Engineer: What is the target?

Analyst: It is 3-methyl-2-oxobutanoate hydroxymethyltransferase from Eubacteriales, possibly just one domain of the enzyme.

Engineer: And the site?

Analyst: It combines helices, strands and loops, with both hydrophobic and charged side chains. All structures and binding effects here come from prediction, not laboratory measurement.

Engineer: The target sequence is: MKQTVATLRKMKEEGKKISQLTCYDYTTARLMDEAGIDMILVGDSLGMTMQGYNDTLPVTLDEMIVYGRSVARACQNTFVVIDMPFMSYQISPAQALESAGRIMKEAPGAGAVKLEGGALMAPQIKAITDAGIPVVAHIGMTPQSVNAFGGFKVQGKGEVNAERVLQDALAVQEAGAFAVTLECVPPKLAAL

The starting binder, a nanobody, is: QVQLVESGGGSVQAGGSLRLSCAASGRTSSLFLLAWFRQAPGKERENVAVILGSGSSTYYAESVKGRFTISRDNAKNTVYLQMNSLKPEDTAVYYCAAEDLEDSPLIIFNAYNYWGQGTQVTVSS

Co-folded model of the target and the binder:
Amino acid sequence: MKQTVATLRKMKEEGKKISQLTCYDYTTARLMDEAGIDMILVGDSLGMTMQGYNDTLPVTLDEMIVYGRSVARACQNTFVVIDMPFMSYQISPAQALESAGRIMKEAPGAGAVKLEGGALMAPQIKAITDAGIPVVAHIGMTPQSVNAFGGFKVQGKGEVNAERVLQDALAVQEAGAFAVTLECVPPKLAAL
Amino acid sequence: QVQLVESGGGSVQAGGSLRLSCAASGRTSSLFLLAWFRQAPGKERENVAVILGSGSSTYYAESVKGRFTISRDNAKNTVYLQMNSLKPEDTAVYYCAAEDLEDSPLIIFNAYNYWGQGTQVTVSS
């Protein structure tokens, strides 16, 4: 069954787990699609895993489109999300819309774009979603972030960080993102 | 597996109060978000209030801000929605929902991992 924002939402509501894997090439994506994987992320992590960079910062929009197009072409049913690389959206909402538009036009079959940021990127997210392009926002927190905010709380350091994550999630929801991915939520913080 | 069971619904006159309860059972220690949603006849389901699993931070829809309070009793694994100054437009089925980080790092808005069956609230004029 072809996956869409609507079908993924229904799966979640029915208590079904949504499978998600990273993928960067046609051949592997075809196998994942045939195996019934629900979502594939074409992550900017390809800069490290496929291109051998030490981080993801050098990855370009053109490169994300090449990999994203190959993956999207392989998938009949799997929902394909393509990462927006560093500096393809941070400058302005107009830049973000242009970059997302390129991805959707040049990687036909892609279901959504993904970008990092919470409240700070809400204007960018809104520009993209107002144009009818689905967005996954990427937000998160770490144990080091809890320590960095230690001077602001009276009790429970995790409360400040969790409140920030909640505020970011609400901001991106208001901007029109259909989903958010939480980055680096350690088990210790989740238990607070 | 997490199970959510709502209670406390009923009929009340406008201006009255009700307290809804949501008892959570099963693997509850990893629940990140707990929330109340409502759905009036012929309308889409809407988020009413959200509380972090820790109980420390809350969010309210504008339509209920100042009138509703979400809270949590960690010892009883129960989430409450105190509804004051009720209006006829608050009439709806109220649902408890929870998001569990161990099940997925992906949160799809308005589609939480676990849902209760709902409890009816009717506010007469």

Numbering runs sequentially along each chain, without an antibody scheme. What does Tyr59→Leu in the binder's CDR2 do?

Analyst: The predicted effect is positive, and this variant becomes the incumbent. The starting design has no reliable pose, whereas Leu59 settles against target Leu170 and Glu174. A compact hydrophobic side chain may suit that helix surface better than tyrosine's ring.

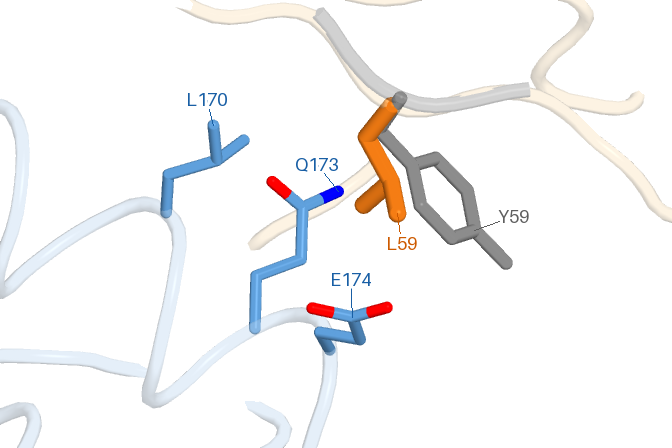
Tyr59→Leu near target Leu170, Gln173 and Glu174, with the old side chain gray, the new one orange and target residues blue. The close-ups each come from a single predicted structure, whose polar contacts are dashed; the description keeps to bonds found in a majority of the models.

Engineer: What about Glu99→Asp in CDR3?

Analyst: The predicted effect is neutral, so the incumbent stays. Either acid forms a salt bridge with target Lys12, although binder Leu106 loses its backbone hydrogen bond to that lysine.

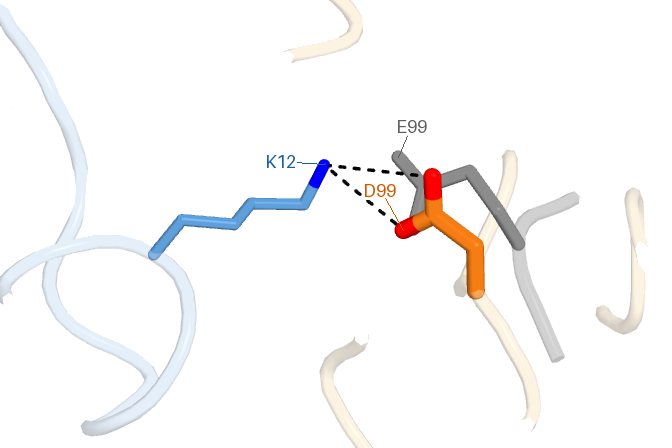
Glu99→Asp beside target Lys12.

Engineer: And Phe109→Trp, also in CDR3?

Analyst: That has a negative predicted effect. Phe109 nestles among target Val172, Gln173 and Ala177 through Val180, while its backbone hydrogen-bonds to Arg9 and Phe178. With tryptophan the pose becomes uncertain, perhaps because the larger ring does not fit.

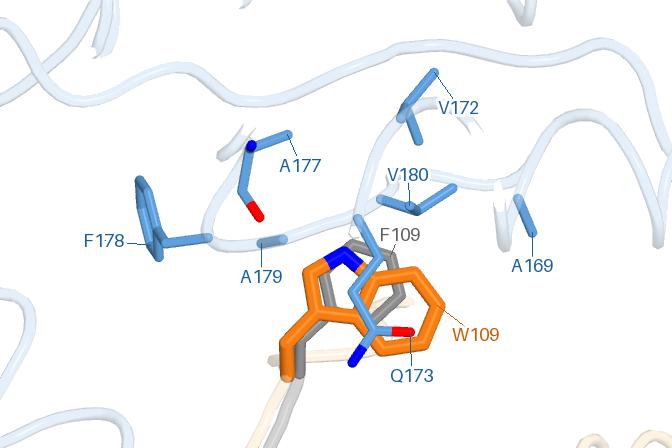
Phe109→Trp among target Val172, Gln173, Phe178 and Val180.

Engineer: Suppose Ser104→Leu comes with Phe109→Ala?

Analyst: The predicted effect is negative, with no dependable pose. Ser104 only grazes target Lys12, so stripping away the extensive packing at 109 is the likelier cause, though the mutations are not separated.

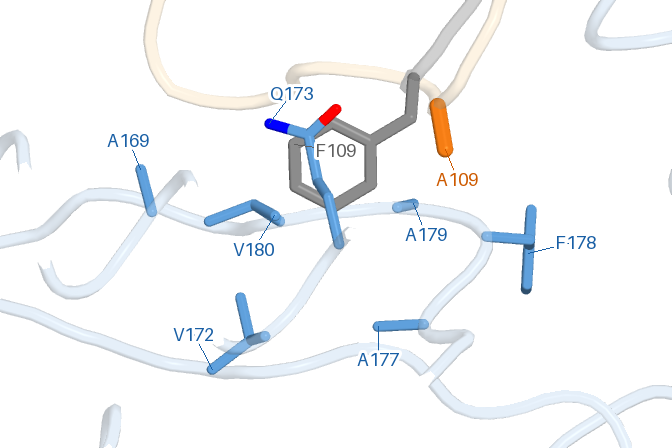
Phe109→Ala near target Val172, Phe178 and Val180.

Engineer: How does Glu99→Tyr fare?

Analyst: Its predicted effect is negative, and the placement is unresolved. Tyrosine cannot form the salt bridge to target Lys12. Since aspartate is tolerated, the charge probably matters more than the exact length.

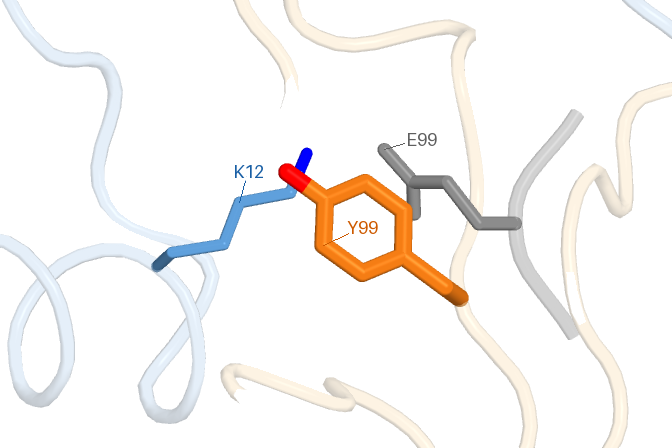
Glu99→Tyr beside target Lys12.

Engineer: What happens with Leu59→Val?

Analyst: The effect is predicted to be negative, and no clear pose remains. Valine is shorter and branches nearer the backbone, so it may not reach target Leu170 and Glu174 as leucine does.

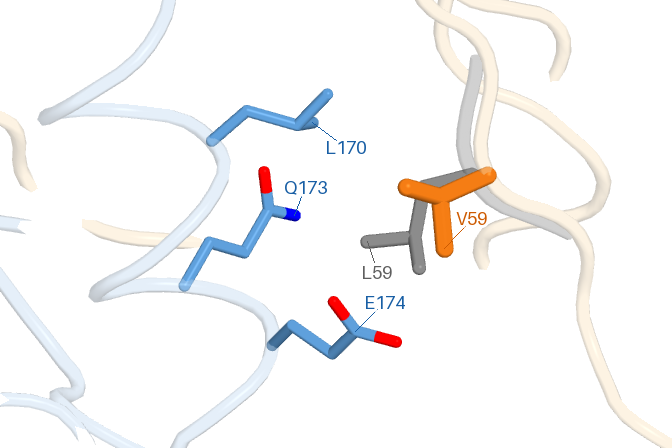
Leu59→Val near target Leu170, Gln173 and Glu174.

Engineer: And Ser54→Gly in CDR2?

Analyst: This is neutral in the prediction, leaving the incumbent in place. Serine hydrogen-bonds to target Glu163, while glycine makes no lasting contact. That bond appears dispensable.

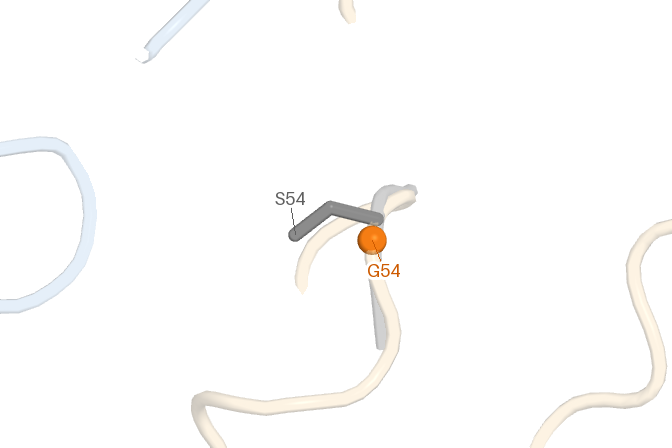
Ser54→Gly, with no target residue close enough to be drawn.

Engineer: What of Phe109→Leu with Ala111→Gly, both in CDR3?

Analyst: Together their predicted effect is negative, and the pose is uncertain. Leucine offers less surface than the ring, while glycine removes the methyl resting on target Arg9 and Lys12 and may loosen the loop. Either could be responsible.

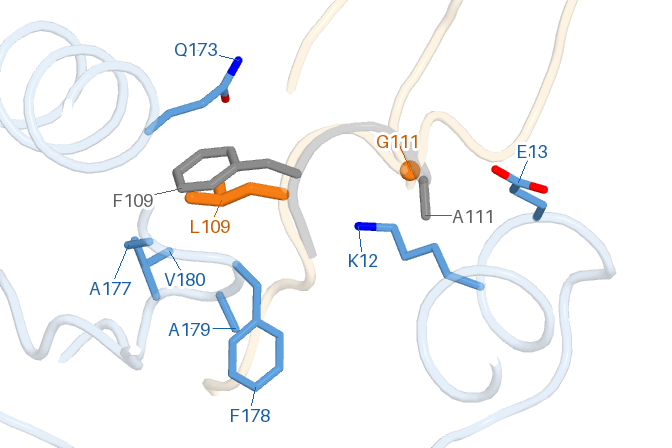
Phe109→Leu and Ala111→Gly near target Lys12, Glu13, Phe178 and Val180.

Engineer: And Ile107→Leu with Ala111→Gly?

Analyst: The predicted effect is again negative, without a reliable pose. In the incumbent, Ile107 lies against target Val180 and pairs with its backbone. Glycine at 111 is common to both setbacks, which makes it a suspect without proving the case.

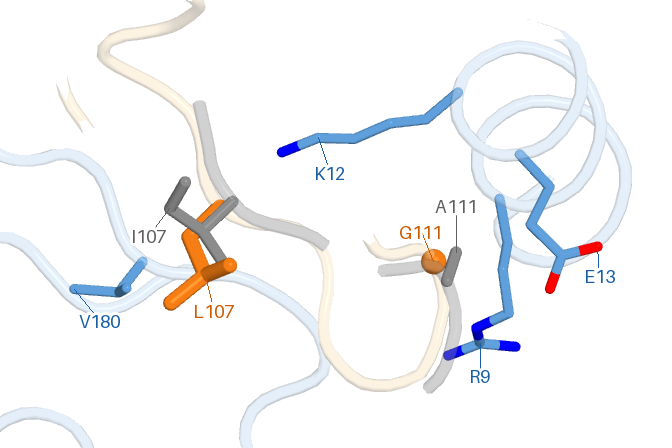
Ile107→Leu and Ala111→Gly near target Arg9, Lys12, Glu13 and Val180.

Engineer: Does Asp103→Met in CDR3 change anything?

Analyst: The predicted effect is negligible, so the incumbent stands. Neither residue keeps a contact with the target, which may be why trading a charge for a hydrophobic chain matters so little.

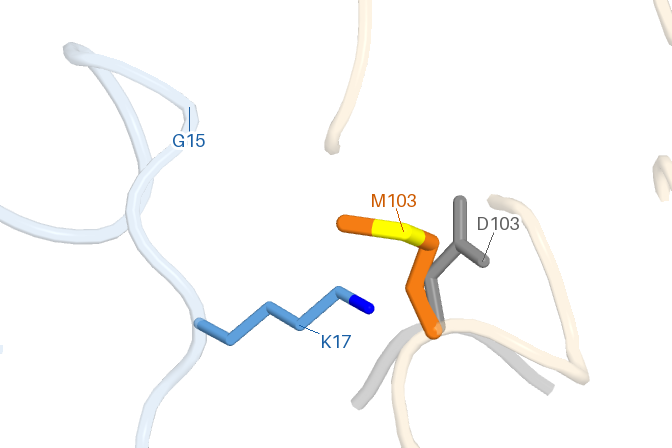
Asp103→Met with target Gly15 and Lys17.

Engineer: What about Pro105→Ser in CDR3, together with Phe109→Leu?

Analyst: The predicted effect is positive, giving a new incumbent. Proline only brushes target Val180 through Leu182. Serine has the backbone NH that proline lacks, and it forms a backbone hydrogen bond with Leu182. Leu109 keeps the ring's contacts except Val172.

The pose also shifts. Binder Phe32 gains packing on target Leu166, Ala169 and Leu170, while binder Leu101 leaves Leu182 and Leu106 loses its bond to Lys12. Better strand pairing may contribute, but neither mutation can take sole credit.

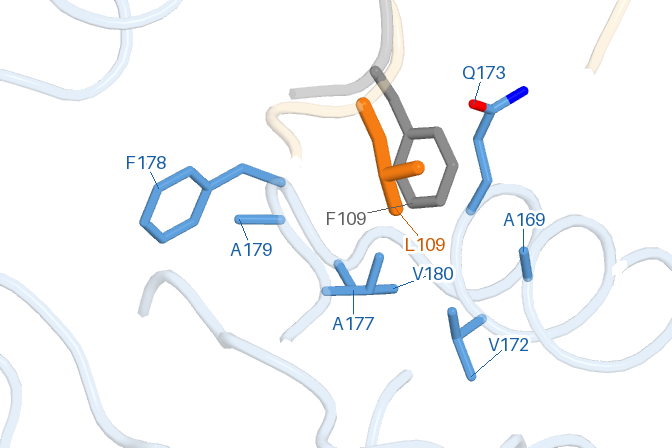
Phe109→Leu among target Val172, Gln173, Phe178 and Val180.

Engineer: How do Glu99→Asp and Asn113→Ser in CDR3 do together?

Analyst: They have a positive predicted effect, and both are carried forward. Asp99 retains the salt bridge to target Lys12. Asn113 rests on that lysine, whereas serine only skims it and Glu13. Binder Phe32 loses Ala169 and Leu170, and binder Ile108 loses Leu8, so the contacts do not explain the gain.

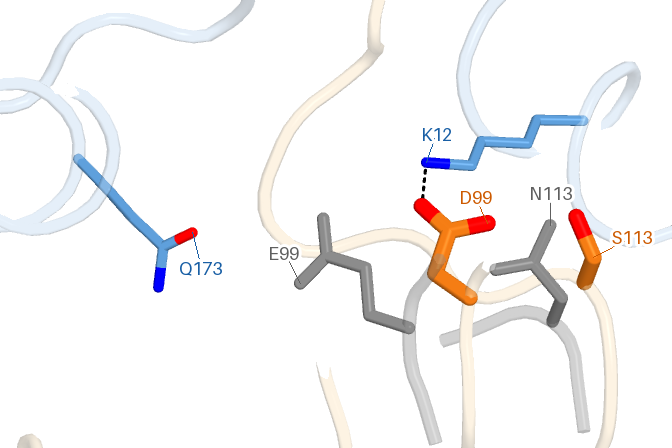
Glu99→Asp and Asn113→Ser near target Lys12 and Gln173.

Engineer: What if the ring returns, with Leu109→Phe?

Analyst: Here the predicted effect is negative. Phenylalanine adds target Ala169 and Val172 but loses the backbone bond to Arg9. Binder Ile108 gains Leu8 yet gives up Ile18 and its bond to Lys12, and binder Asn110 leaves Gln173. In this setting, the ring seems to gain packing at its neighbors' expense.

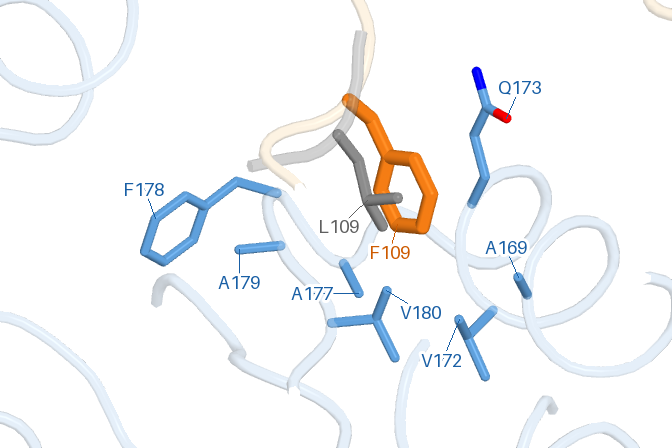
Leu109→Phe among target Ala169, Val172, Phe178 and Val180.

Engineer: And Ile108→Phe alongside Leu109→Phe?

Analyst: The predicted effect is strongly negative. Phe108 adds target Leu8, Phe178 and Ala179 but lacks isoleucine's backbone bond to Lys12, while Phe109 adds Val172. Binder Phe32 loses Leu166, and Asn110 loses Gln173. The drop exceeds that with Phe109 alone, suggesting that adjacent rings crowd the site.

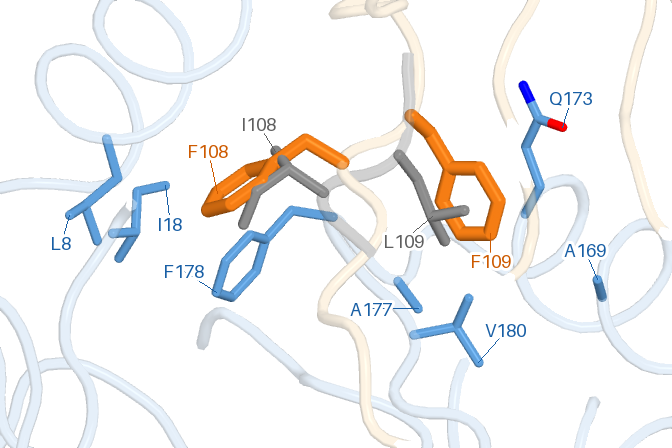
Ile108→Phe and Leu109→Phe near target Leu8, Ile18, Phe178 and Val180.

Engineer: What does Ser104→Thr with Ile107→Leu do?

Analyst: Its predicted effect is positive, and it takes over as incumbent. Thr104, like serine, just grazes target Leu182. Leu107 keeps the backbone pairing and packing with Val180 but no longer touches Leu182.

The gains lie elsewhere: binder Ser57 hydrogen-bonds to target Gln167, and in the framework Lys65 forms a salt bridge with Glu174 and Trp115 meets Glu13. Asn110 loses its packing on Gln173. The binder may be seating differently overall. Leucine's acceptability here also adds to the suspicion of glycine at 111.

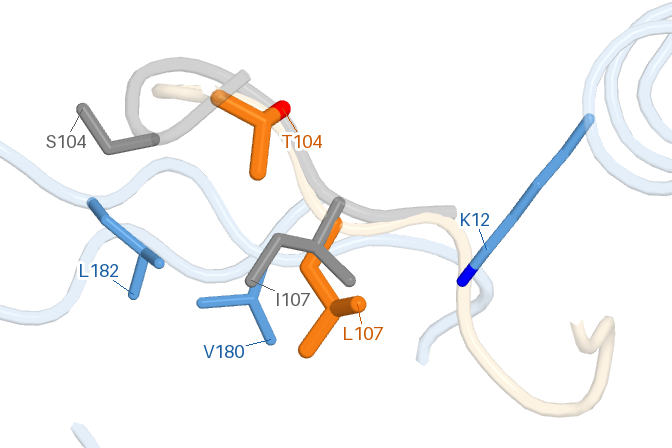
Ser104→Thr and Ile107→Leu near target Lys12, Val180 and Leu182.

Engineer: What about Phe32→Leu in CDR1 with Leu106→Glu in CDR3?

Analyst: The predicted effect is sharply negative, with no trustworthy pose. In the incumbent, Phe32 contacts target Phe149 and Leu166, and Leu106 leans on Met39. Placing a charge against that hydrophobic side chain could be costly, though the lost ring may matter too.

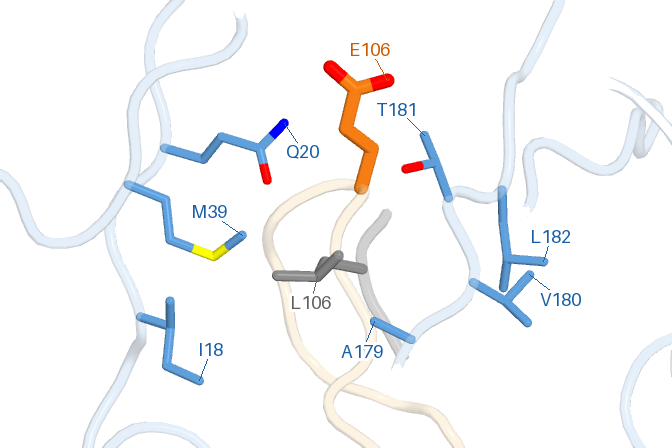
Leu106→Glu near target Ile18, Gln20 and Met39.

Engineer: And Phe32→Leu with Leu101→Val in CDR3?

Analyst: This pair has a positive predicted effect and becomes the incumbent. Both positions leave target Phe149. Leu32 lightly touches Leu166, and Val101 skims Leu166 and Leu182. The backbone bond to Leu182 passes from binder Ser105 to Thr104. Binder Ser56 gains a hydrogen bond to Gln167 and Leu106 reaches Ile18, while Ile108 loses its bond to Lys12.

Smaller side chains may let the loops settle. Since Leu32 is tolerated here, Glu106 is the likelier problem in the previous variant.

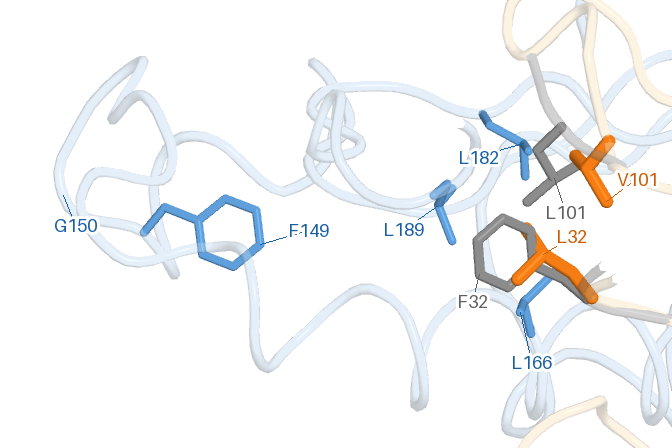
Phe32→Leu and Leu101→Val near target Phe149, Leu166 and Leu182.

Engineer: Which design is best overall?

Analyst: That one, with a confident modelled interface and a far better predicted outcome than the start. It carries Leu32, Leu59, Asp99, Val101, Thr104, Ser105, Leu107, Leu109 and Ser113.

Its sequence is: QVQLVESGGGSVQAGGSLRLSCAASGRTSSLLLLAWFRQAPGKERENVAVILGSGSSTLYAESVKGRFTISRDNAKNTVYLQMNSLKPEDTAVYYCAADDVEDTSLLILNAYSYWGQGTQVTVSS

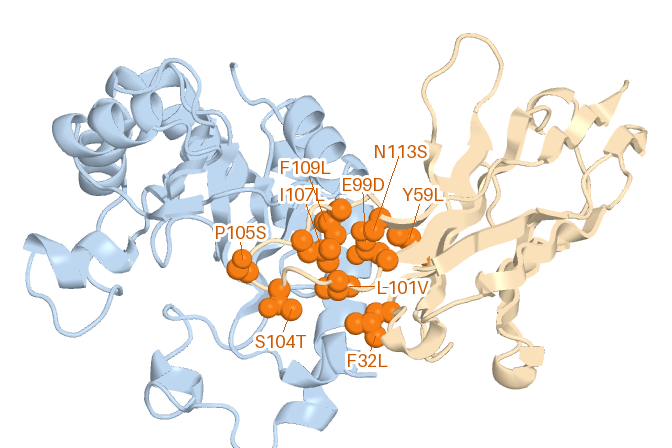
The whole final complex, with the target pale blue, the binder pale orange and side chains that differ from the start as orange spheres.

Engineer: So what does this target want from a binder?

Analyst: The predictions favor a CDR3 that runs along the target's strand, with binder positions 104, 107 and 109 bonding backbone to backbone with Leu182, Val180 and Phe178. They favor aliphatic side chains from 106 through 109, covering target Ile18, Met39 and the Ala177 to Val180 stretch. Target Lys12 suits an acid at binder position 99, with Ala111 close by.

On the opposite flank, binder Val50, Leu52 and Leu59 cover the helix from target Leu166 to Glu174, and CDR2 serines hydrogen-bond to Glu163 and Gln167. Binder Arg45 and Lys65 add framework salt bridges to target Glu13 and Glu174.

The predictions disfavor tyrosine or valine at binder position 59, tyrosine at 99, tryptophan at 109 and, in the later designs, phenylalanine at 109 alone or with another at 108. Alanine at 109, glycine at 111 and glutamate at 106 also look risky, though each appears only in a paired mutation. Medium-sized hydrophobic side chains that preserve the backbone pairing seem to serve better than extra bulk.